Target, Mor transcription activator family protein from Eubacteriales (possibly one domain of it): MKYVKAHDVLPEEMVKILQEYVDGKYLYIPRKDENHKSWGEESGIRGSLKIRNNEIYKKYMDGATITELTQEYYLSEKSIRRIISKEKLLCS

Starting design, an antibody Fv with heavy chain (H:) and light chain (L:), each numbered sequentially: VH: QVQLQQPGTELVKPGASVKLSCKASGYTFTNYFIHWVKQRPGQGLEWIGHINANIGSTNYNEKFKRMATLTVDKSSSTAYMQLSSLTSEDSAVYYCARTSIENQQGMDYWGQGTSVTVSS VL: EIQMTQTTSSLSASLGDRVTISCRASQDISSYLNWYQQKPDGTVKLLIYYASKLASGVPSRFSGSGSGTDYSLTISNLEQEDIATYFCQQSYQTKGTFGGGTKLEIK

Co-folded model of the target and the binder:
């Protein structure tokens, strides 16, 4: 079987994290590599999400539409709106 | 009473510049984009661009990018559009309008428009 | 760019009539469609946003419908004050394009 449902193999909280990057799409996860290091904890998934979400918010404040952002970042409208709401609170 | 106040008319010579104003009142100016829209006589509406009244970032229709410059003055709640190198094809009514930054929906309030006439 | 087409440029109707104005987008705009009224004096007012949502202070005789590429504005019980030009606009992209307008006249 080429594909596995994320919910069948990952914890729910991990699926929610993956949905911030890719939502409603197929994702290839490469095999582990000996160069994957613990130094990536802050700069890993959380760091990439933090940078991405800040970028999304900045583009929204510059006038990008929700639909343009969904197409650029491969996220649902719900995810884009949630990201914008969270980033707005961080700036207040 | 949300209002966007624009001067009624501007007379400009060919090749000159004009700076159009849009004074907002009755709401928090920095929560909105200000859009500018062109309408030639008997013609439809054409989007020129918009500016975030809080941070000053701009987006332009490529057609107008070389002649239009959008600015805001937060202290006076006033948006400006400068049009440069005017020709007779630039004679039109120019509207300002707002959209909420938070939801970016329709342009819920418009100015009355400024009629710009380019003639010698 | 997304082109918005209003094939009917002018429309005549009688007071009390029900009128429908059509708007077509060159691509799916997912209901990100607004309707504006421009009175003869140049005053512009938002009527409908997100295809079907009534803007504040707009009479309930105005309604919007449609999805995908095809949208409509309906005016029931036409009144004298409804003499105007009606424009659709997509807000799917930052560059929000307008339809060419439909001028409504009362017989």
């Amino acid at each position: 079987m080429k594909y596995v449902k994320a919910h069948d193999v990952l914890p729910e909280e991990m699926v929610k994290i993956l949905q911030e990057y890719v939502d409603g799409k197929y994702l290839y996860i490469p095999r582990k590599d000996e160069n994957h290091k613990s130094w990536g904890e802050e700069s890993g998934i959380r760091g990439s999400l933090k940078i991405r979400n800040n970028e999304i918010y900045k583009k929204y404040m510059d006038g990008a539409t929700i639909t343009e952002l969904t197409q650029e970042y491969y996220l649902s409208e719900k995810s884009i709106r949630r990201i914008i709401s969270k980033e707005k609170l961080l700036c207040s | 009473q949300v209002q966007l106040q624009q001067p009624g008319t501007e007379l400009v010579k060919p090749g000159a510049s004009v700076k159009l104003s849009c004074k907002a009142s009755g709401y928090t100016f920095t929560n909105y984009f200000i859009h500018w829209v062109k309408q030639r006589p008997g013609q439809g509406l054409e989007w020129i661009g918009h500016i975030n009244a809080n941070i000053g970032s701009t987006n332009y229709n490529e057609k107008f990018k070389r002649m239009a410059t959008l600015t805001v003055d937060k202290s006076s709640s006033t948006a400006y559009m400068q049009l440069s190198s005017l020709t007779s094809e630039d004679s039109a009514v120019y509207y300002c309008a707002r959209t909420s930054i938070e939801n970016q929906q329709g342009m819920d309030y418009w100015g009355q428009g400024t009629s710009v006439t380019v003639s010698s | 760019e997304i082109q918005m087409t209003q094939t009917t440029s002018s429309l005549s109707a009688s007071l009390g009539d029900r009128v429908t104005i059509s708007c077509r987008a060159s691509q799916d705009i997912s209901s990100y469609l607004n309707w504006y009224q421009q009175k003869p004096d140049g005053t512009v007012k938002l009527l409908i946003y997100y295809a079907s949502k009534l803007a504040s202070g707009v009479p309930s005789r105005f309604s919007g419908s449609g999805s995908g590429t095809d949208y409509s504005l309906t005016i029931s019980n036409l009144e004298q004050e409804d003499i105007a030009t009606y424009f659709c606009q997509q807000s799917y992209q930052t560059k929000g394009t307008f339809g060419g307008g439909t001028k409504l006249e009362i017989k």

Every structure and every change in binding described here is a computed prediction; none has been measured.

## Variant 1: H:F33L, L:Y32L, L:Y92D

What happens when F33 in CDR-H1 and Y32 in CDR-L1 both become leucine, and Y92 in CDR-L3 becomes aspartate?

Result: The combination is computed to be strongly unfavorable, so the starting design remains the running best. There, H:F33 packs on target M61, D62 and G63. L:Y32 packs on T67 and E77 and hydrogen-bonds to E77 and R81, while L:Y92 contacts T65, T67 and Q71. The model places none of the replacements with confidence. Leucine lacks tyrosine's hydroxyl and ring, a likely handicap at L:32, but the three substitutions cannot be separated.

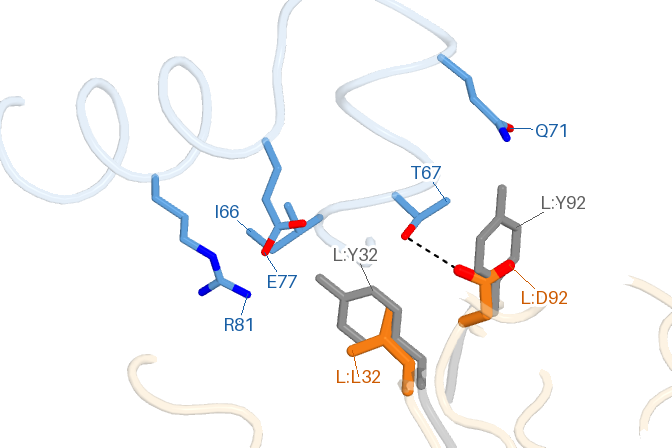
Close-up of L:Y92D and L:Y32L near target I66, T67, Q71, E77 and R81, with the old side chains gray, the new ones orange and the target's residues blue. Throughout, dashed lines are the polar contacts of just the one model drawn; the discussion ignores those that don't recur across predictions.

## Variant 2: H:H50P, H:I101Y, H:Q104Y

Can proline replace H50 in CDR-H2 while tyrosine replaces both I101 and Q104 in CDR-H3?

Result: This variant is computed to be strongly unfavorable, and the starting design stays in place. H:H50 only grazes target D62 and G63. H:I101 packs on M61 and makes a backbone hydrogen bond to Y60, and H:Q104 packs on Y60. No reliable placement emerges for the new residues. One inference is that a rigid aromatic ring at H:104 suits this spot less well than a flexible polar chain, though any of the three could be responsible.

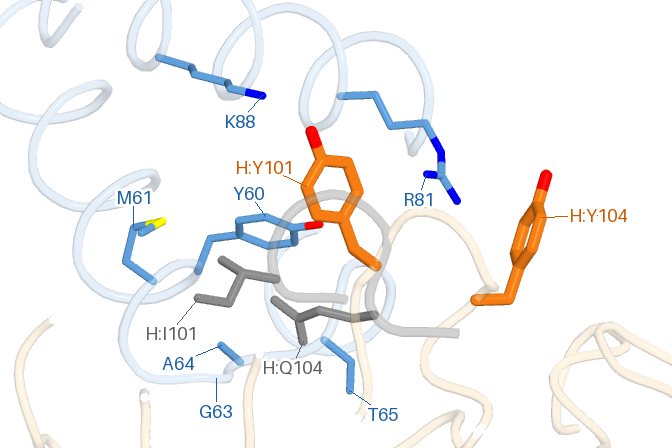
Close-up of H:I101Y and H:Q104Y, laid onto the earlier design's pose, near target Y60, M61, G63, A64, T65, R81 and K88.

## Variant 3: L:Y92T, L:Q93H, L:T94S

How does CDR-L3 respond when three neighbors change together, to threonine, histidine and serine?

Result: The change is computed to be about neutral, and the running best is kept. L:T92 retains the backbone hydrogen bond to target T65 and has a hydrogen bond to T67, but gives up tyrosine's packing on T67 and its bond to Q71. L:H93 now packs on E68. L:S94 keeps its hydrogen bonds to E68 and loses the one to the backbone of G63. Gains and losses may roughly cancel, with small polar side chains preserving much of the network.

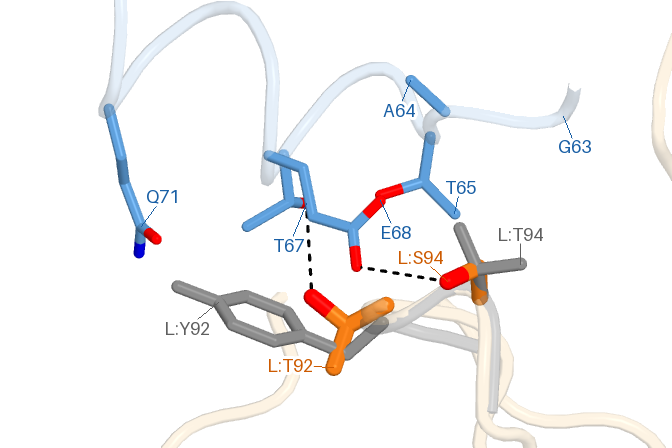
Close-up of L:Y92T and L:T94S near target G63, A64, T65, T67, E68 and Q71.

## Variant 4: H:F33A, L:Y92P

What if F33 in CDR-H1 shrinks to alanine and Y92 in CDR-L3 becomes proline?

Result: Computed to be strongly unfavorable, this pair leaves the running best unchanged. H:F33 had packed on target M61, D62 and G63, and L:Y92 had bonded to T65, T67 and Q71. Neither new residue is placed confidently. Alanine is too small to replace phenylalanine's packing surface, which probably contributes, but proline's share is unknown.

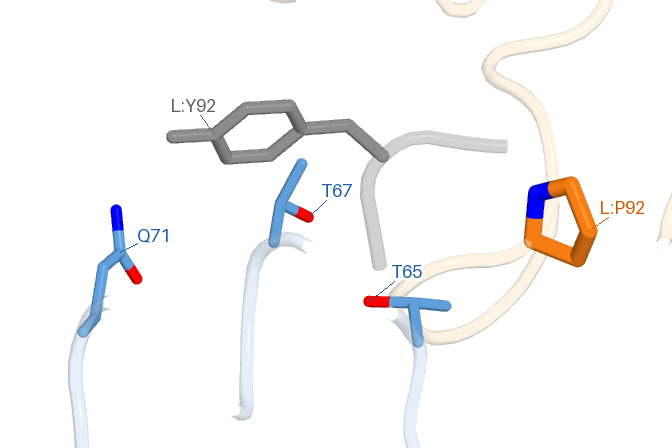
Close-up of L:Y92P, laid onto the earlier design's pose, near target T65, T67 and Q71.

## Variant 5: H:N52A, L:Y32A

Does the interface tolerate alanine at both N52 in CDR-H2 and Y32 in CDR-L1?

Result: It is computed to be strongly unfavorable to make both changes, and the starting design still leads. H:N52 hydrogen-bonds to the backbone of target M61; L:Y32 bonds to E77 and R81 and packs on T67 and E77. Alanine's side chain can form no hydrogen bonds, so a loss of polar contacts on both chains is the likely reason. The model gives no dependable arrangement for either alanine.

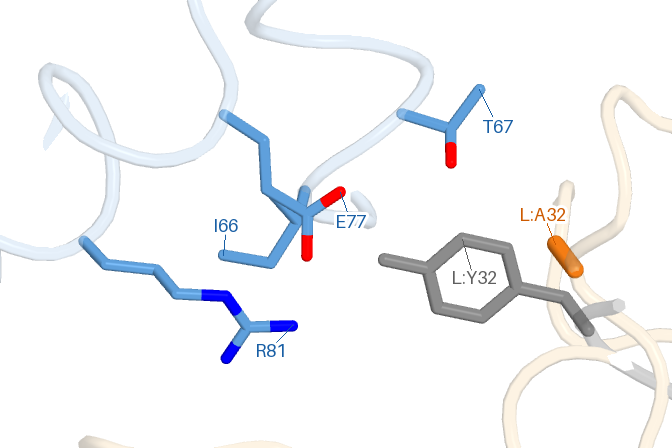
Close-up of L:Y32A near target I66, T67, E77 and R81.

## Variant 6: L:Y32W

With everything else held constant, can a larger aromatic residue stand in for Y32 in CDR-L1?

Result: The substitution is computed to be unfavorable, and here the effect belongs to one position. The running best keeps L:Y32, with its hydrogen bonds to target E77 and R81 and its packing on T67 and E77. Tryptophan is aromatic too, but it is bulkier and has no hydroxyl, so it probably cannot reproduce that mix of contacts. Its own placement is uncertain.

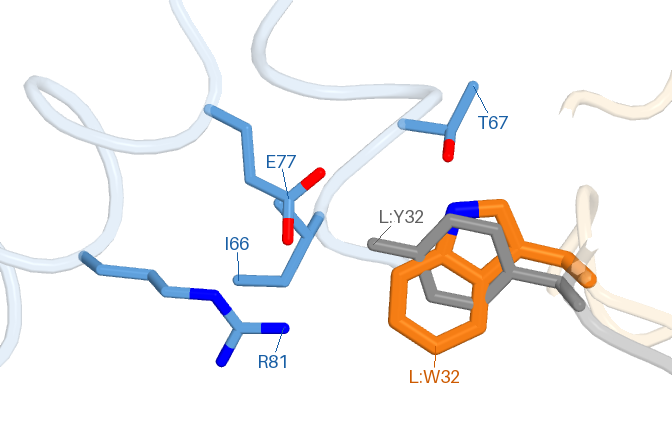
Close-up of L:Y32W near target I66, T67, E77 and R81.

## Variant 7: H:S57W, L:Y92F

What follows from putting tryptophan at S57 in CDR-H2 and removing the hydroxyl of Y92 in CDR-L3?

Result: Together these are computed to be strongly unfavorable, so neither is carried forward. H:S57 is small and polar, and it both hydrogen-bonds to and packs on target D62. Tryptophan is far larger and may not fit there. L:Y92F keeps the ring but not the hydroxyl. With neither residue confidently positioned, the pair cannot be untangled.

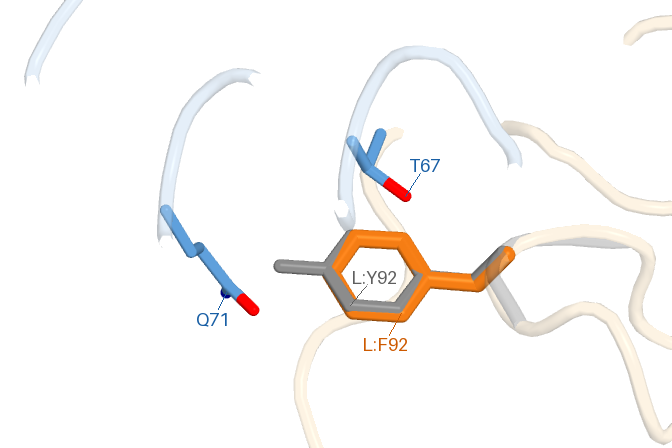
Close-up of L:Y92F, laid onto the earlier design's pose, near target T67 and Q71.

## Variant 8: H:Q104Y, L:T94N

Can tyrosine at H:104 in CDR-H3 work alongside asparagine at L:94 in CDR-L3?

Result: The pair is computed to be strongly unfavorable, and the running best does not move. H:Q104 had packed on target Y60. L:T94 had hydrogen-bonded to E68 and to the backbone of G63. Asparagine is also polar, so polarity alone does not account for the result; the aromatic ring at H:104 is again a suspect, not a proven cause. The model settles on no clear position for either residue.

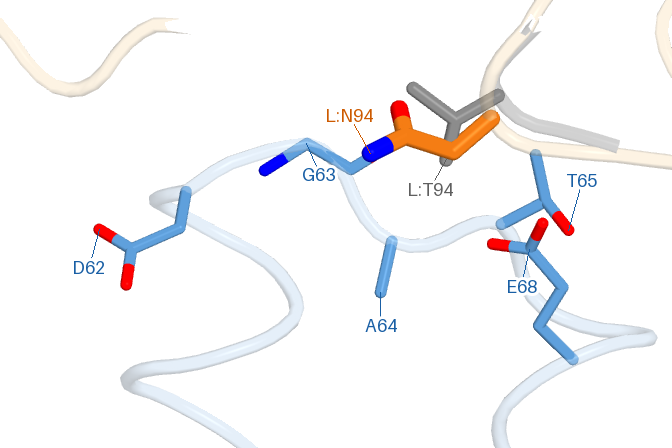
Close-up of L:T94N, laid onto the earlier design's pose, near target D62, G63, A64, T65 and E68.

## Variant 9: L:Y50A, L:Y92N

What does the light chain gain or lose when Y50 in CDR-L2 becomes alanine and Y92 in CDR-L3 becomes asparagine?

Result: This variant is computed to be favorable and becomes the running best, carrying L:A50 and L:N92 forward. L:N92 keeps the backbone hydrogen bond to target T65, hydrogen-bonds to T67 and packs on it. The bond to Q71 disappears, as does L:Y32's packing on T67. A compact polar side chain seems to suit this spot, but L:50 has no steady target contact before or after, so its contribution remains open.

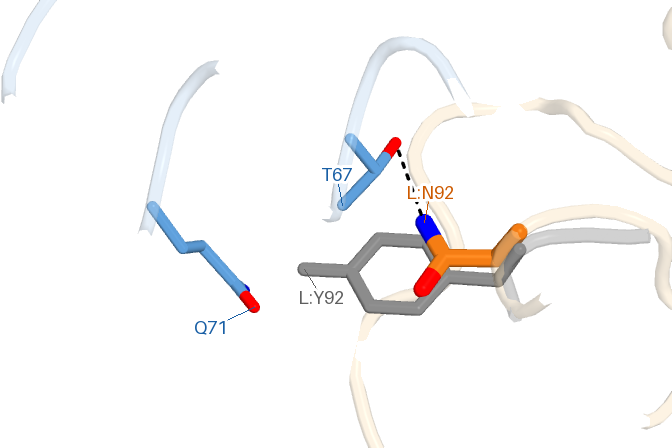
Close-up of L:Y92N near target T67 and Q71.

## Variant 10: H:F33L, L:S91R, L:N92D

Starting from the new running best, what do leucine in CDR-H1 and two charged residues in CDR-L3 do?

Result: The three substitutions are computed to be strongly unfavorable, and the running best holds. H:F33 packs on target D62 and G63, L:S91 lightly touches T65, and L:N92 bonds to T65 and T67. None of the replacements is modelled with confidence. Leucine lacks phenylalanine's aromatic surface, a plausible weakness, though the new charges may matter as much.

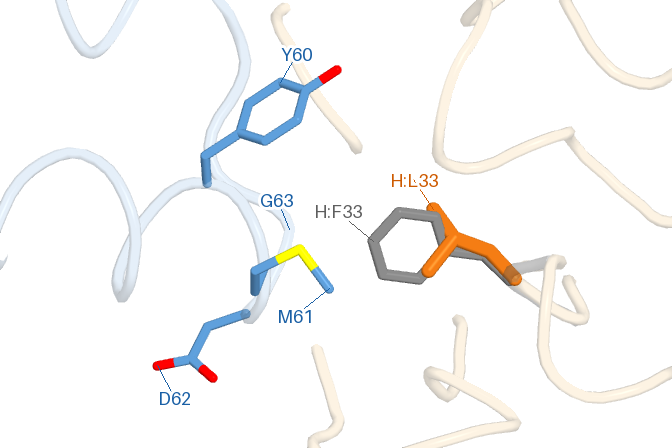
Close-up of H:F33L, laid onto the earlier design's pose, near target Y60, M61, D62 and G63.

## Variant 11: H:I101L, H:Q104N, L:N92Y

Do two conservative swaps in CDR-H3 combine well with a return to tyrosine at L:92?

Result: No gain appears; the set is computed to be strongly unfavorable and is dropped. H:I101 packs on target M61 and makes a backbone hydrogen bond to Y60, while H:Q104 bonds to and packs on Y60. L:N92 contacts T65 and T67. Asparagine is shorter than glutamine and may not reach Y60 as well, but with all three placements unsure, that is only a guess.

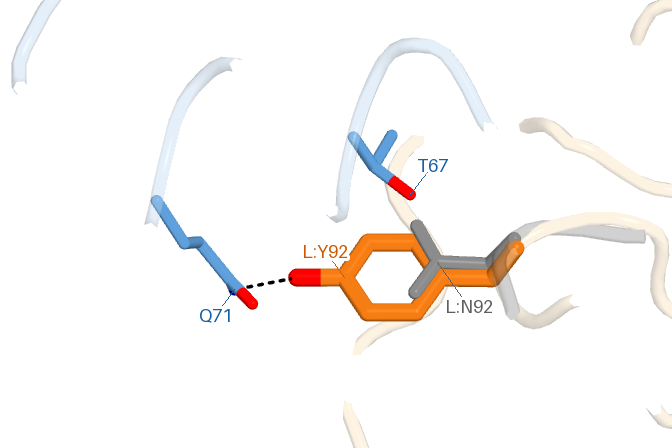
Close-up of L:N92Y near target T67 and Q71.

## Variant 12: H:N52V, L:S91G, L:Q93N

How does the design fare with valine at N52 in CDR-H2, and glycine and asparagine at S91 and Q93 in CDR-L3?

Result: Computed to be strongly unfavorable, the variant is set aside. H:N52 contributes a hydrogen bond to the backbone of target M61, which valine's nonpolar side chain cannot make; this is a likely part of the penalty. L:S91 and L:Q93 have only light contact with the target, around T65 and E68. The model offers no trustworthy position for the new residues.

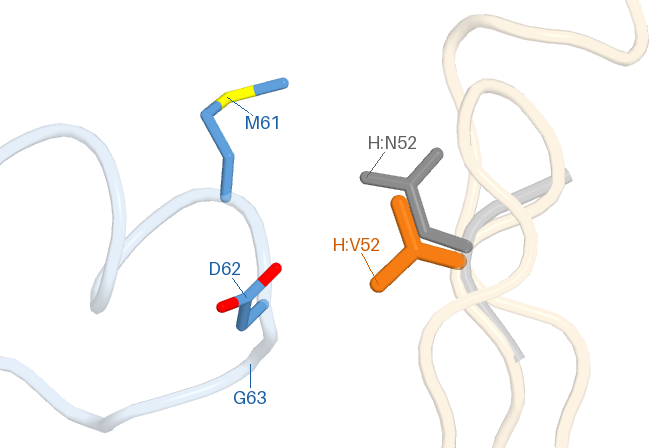
Close-up of H:N52V, laid onto the earlier design's pose, near target M61, D62 and G63.

## Variant 13: H:I55T, L:Y32K

Can threonine replace I55 in CDR-H2 while lysine takes over from Y32 in CDR-L1?

Result: The pair is computed to be unfavorable, leaving the running best as it was. L:K32 forms a salt bridge with target E77 but also brings its positive charge close to R81, which probably offsets the benefit. H:I55 had packed on M61; threonine, smaller and more polar, just brushes D62. H:S57 also loses its packing on D62. Which change costs more is unclear.

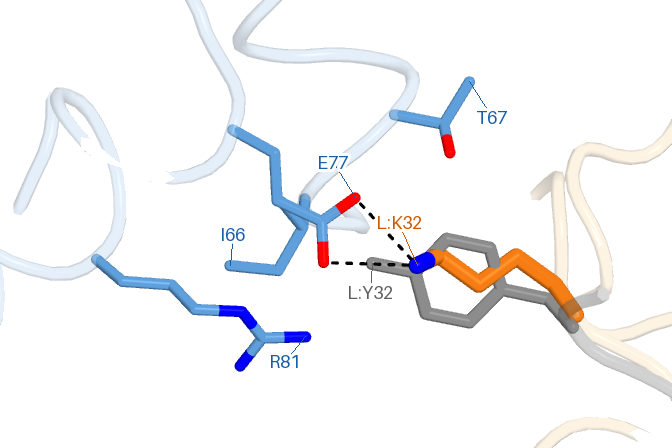
Close-up of L:Y32K near target I66, T67, E77 and R81.

## Variant 14: H:E102F

What happens when the acidic E102 in CDR-H3 becomes phenylalanine, with nothing else changed?

Result: This single substitution is computed to be favorable and defines a new running best. It trades a salt bridge with target K88 for packing on Y57, Y60, M61, I84 and K88. A broad aromatic surface probably suits this largely nonpolar patch better than one charge pair. H:Q104 also shifts, losing its packing on Y60 but packing on I66 and hydrogen-bonding to R81.

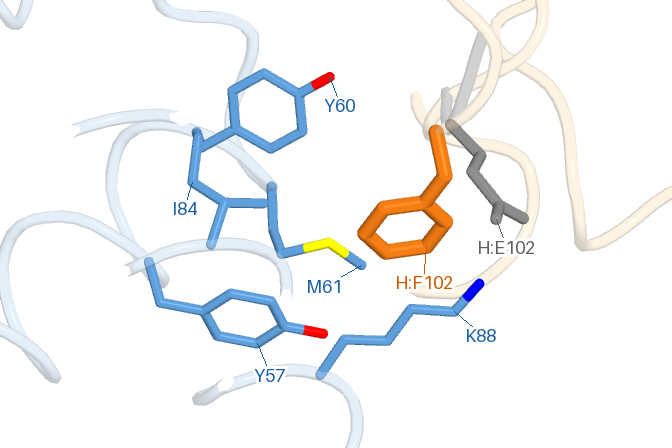
Close-up of H:E102F near target Y57, Y60, M61, I84 and K88.

## Variant 15: H:Q104R, L:Q93R

With H:F102 in place, what do two arginines do, one in CDR-H3 and one in CDR-L3?

Result: The double substitution is computed to be strongly unfavorable and is not kept. H:Q104 had hydrogen-bonded to target Y60 and R81 and packed on I66; L:Q93 had merely skimmed T65 and E68. A positive charge at H:104 near R81 could be repelled, but neither arginine has a confident position, so this remains tentative.

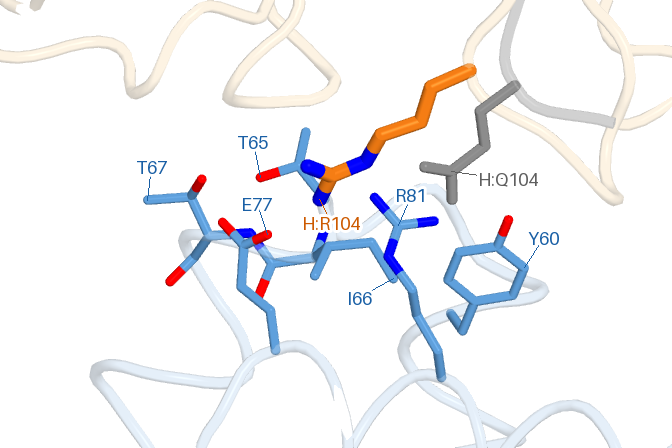
Close-up of H:Q104R, laid onto the earlier design's pose, near target Y60, T65, I66, T67, E77 and R81.

## Variant 16: L:Q93R

What does the CDR-L3 arginine do by itself?

Result: Alone, it is computed to be strongly unfavorable, and the running best stands. The contacts do not explain this. L:Q93 touches target T65 and E68 only lightly, and opposite charges would suggest that arginine could pair with E68. The model nevertheless finds no convincing placement for it.

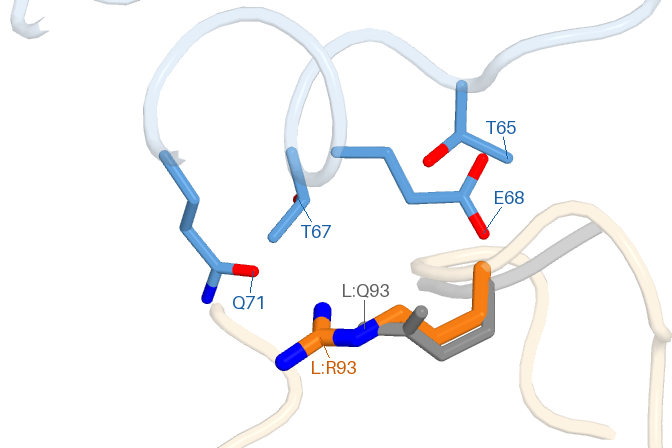
Close-up of L:Q93R, laid onto the earlier design's pose, near target T65, T67, E68 and Q71.

## Variant 17: H:N103D, H:Q104R, L:Q93R

Does adding aspartate at H:103 in CDR-H3 alter the outcome for the two arginines?

Result: The triple substitution is computed to be favorable, and all three changes enter the running best. H:R104 hydrogen-bonds to the backbones of target Y60 and A64 and packs on Y60 and G63, with no contact to R81 listed. L:R93 packs on E68 and hydrogen-bonds to Q71. H:F102 gains a backbone hydrogen bond to Y60 and packing on S85, but loses packing on Y57 and Y60. H:F33 gains packing on D62, and H:I101 loses its backbone bond to Y60.

Only H:N103D separates this variant from the two-arginine one, so it makes the difference in that setting. It has no steady target contact; its negative charge may instead balance the nearby arginine.

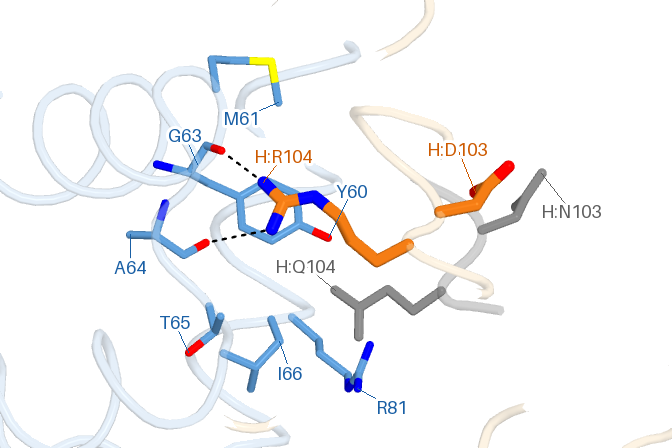
Close-up of H:Q104R and H:N103D near target Y60, M61, G63, A64, T65, I66 and R81.

## Variant 18: H:R104Y, L:N92Y

Can tyrosines at H:104 in CDR-H3 and L:92 in CDR-L3 improve on the arginine and asparagine now there?

Result: The pair is computed to be strongly unfavorable, so both originals stay. L:Y92 recovers a hydrogen bond to target Q71 and keeps its contacts with T65 and T67. H:Y104, by contrast, has no steady contact, losing arginine's bonds to the backbones of Y60 and A64. That loss is the likelier problem, though the two were not tested apart. H:F33 also loses packing on D62, and H:F102 loses its backbone bond to Y60, while H:I101 regains one.

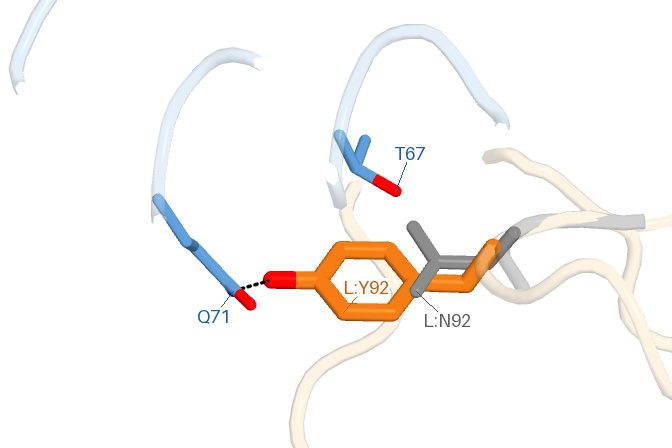
Close-up of L:N92Y near target T67 and Q71.

## What this target wants from a binder

The overall best is variant 17, computed to be far more favorable than the starting design. It combines L:Y50A, L:Y92N, H:E102F, H:N103D, H:Q104R and L:Q93R.

Final design: VH: QVQLQQPGTELVKPGASVKLSCKASGYTFTNYFIHWVKQRPGQGLEWIGHINANIGSTNYNEKFKRMATLTVDKSSSTAYMQLSSLTSEDSAVYYCARTSIFDRQGMDYWGQGTSVTVSS VL: EIQMTQTTSSLSASLGDRVTISCRASQDISSYLNWYQQKPDGTVKLLIYAASKLASGVPSRFSGSGSGTDYSLTISNLEQEDIATYFCQQSNRTKGTFGGGTKLEIK

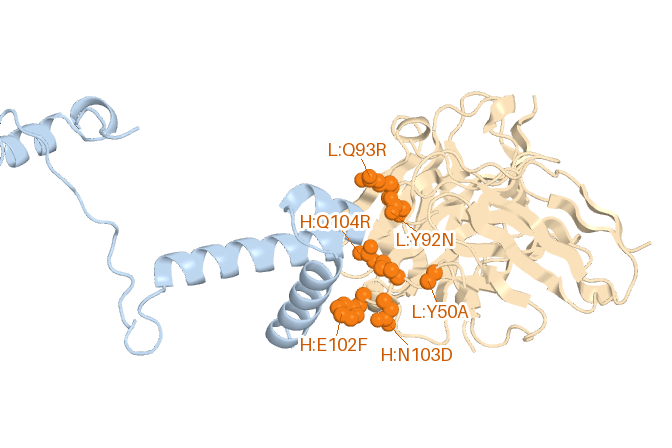
The whole final complex, with the target pale blue, the binder pale orange and the side chains that differ from the start shown as orange spheres.

On the heavy chain, the predictions favor an aromatic residue at H:102, set against target I84, S85 and K88; this is the clearest lesson, because H:E102F was tested alone. They also favor keeping H:F33 against D62 and G63, and H:N52 bonded to the backbone of M61. Smaller or nonpolar replacements there always fared badly, though always in company. H:I55 on M61 and H:S57 on D62 look worth keeping on similar, shared evidence.

On the light chain, tyrosine at L:32 is favored for combining an aromatic ring with hydrogen bonds to E77 and R81. Tryptophan failed there alone, and leucine, alanine and lysine failed in combinations. At L:92, a compact polar residue such as asparagine looks suitable and threonine appears tolerable, while aspartate, proline and phenylalanine appeared only in losing sets. L:T94 serves well with its bonds to E68 and G63.

Charge needs to be handled as a set. Arginine at L:93 is unfavorable alone and with H:R104, yet favorable once H:D103 joins them. The predictions advise against tyrosine at H:104, which was in a losing combination all three times, and against adding an isolated positive charge without considering its neighbors.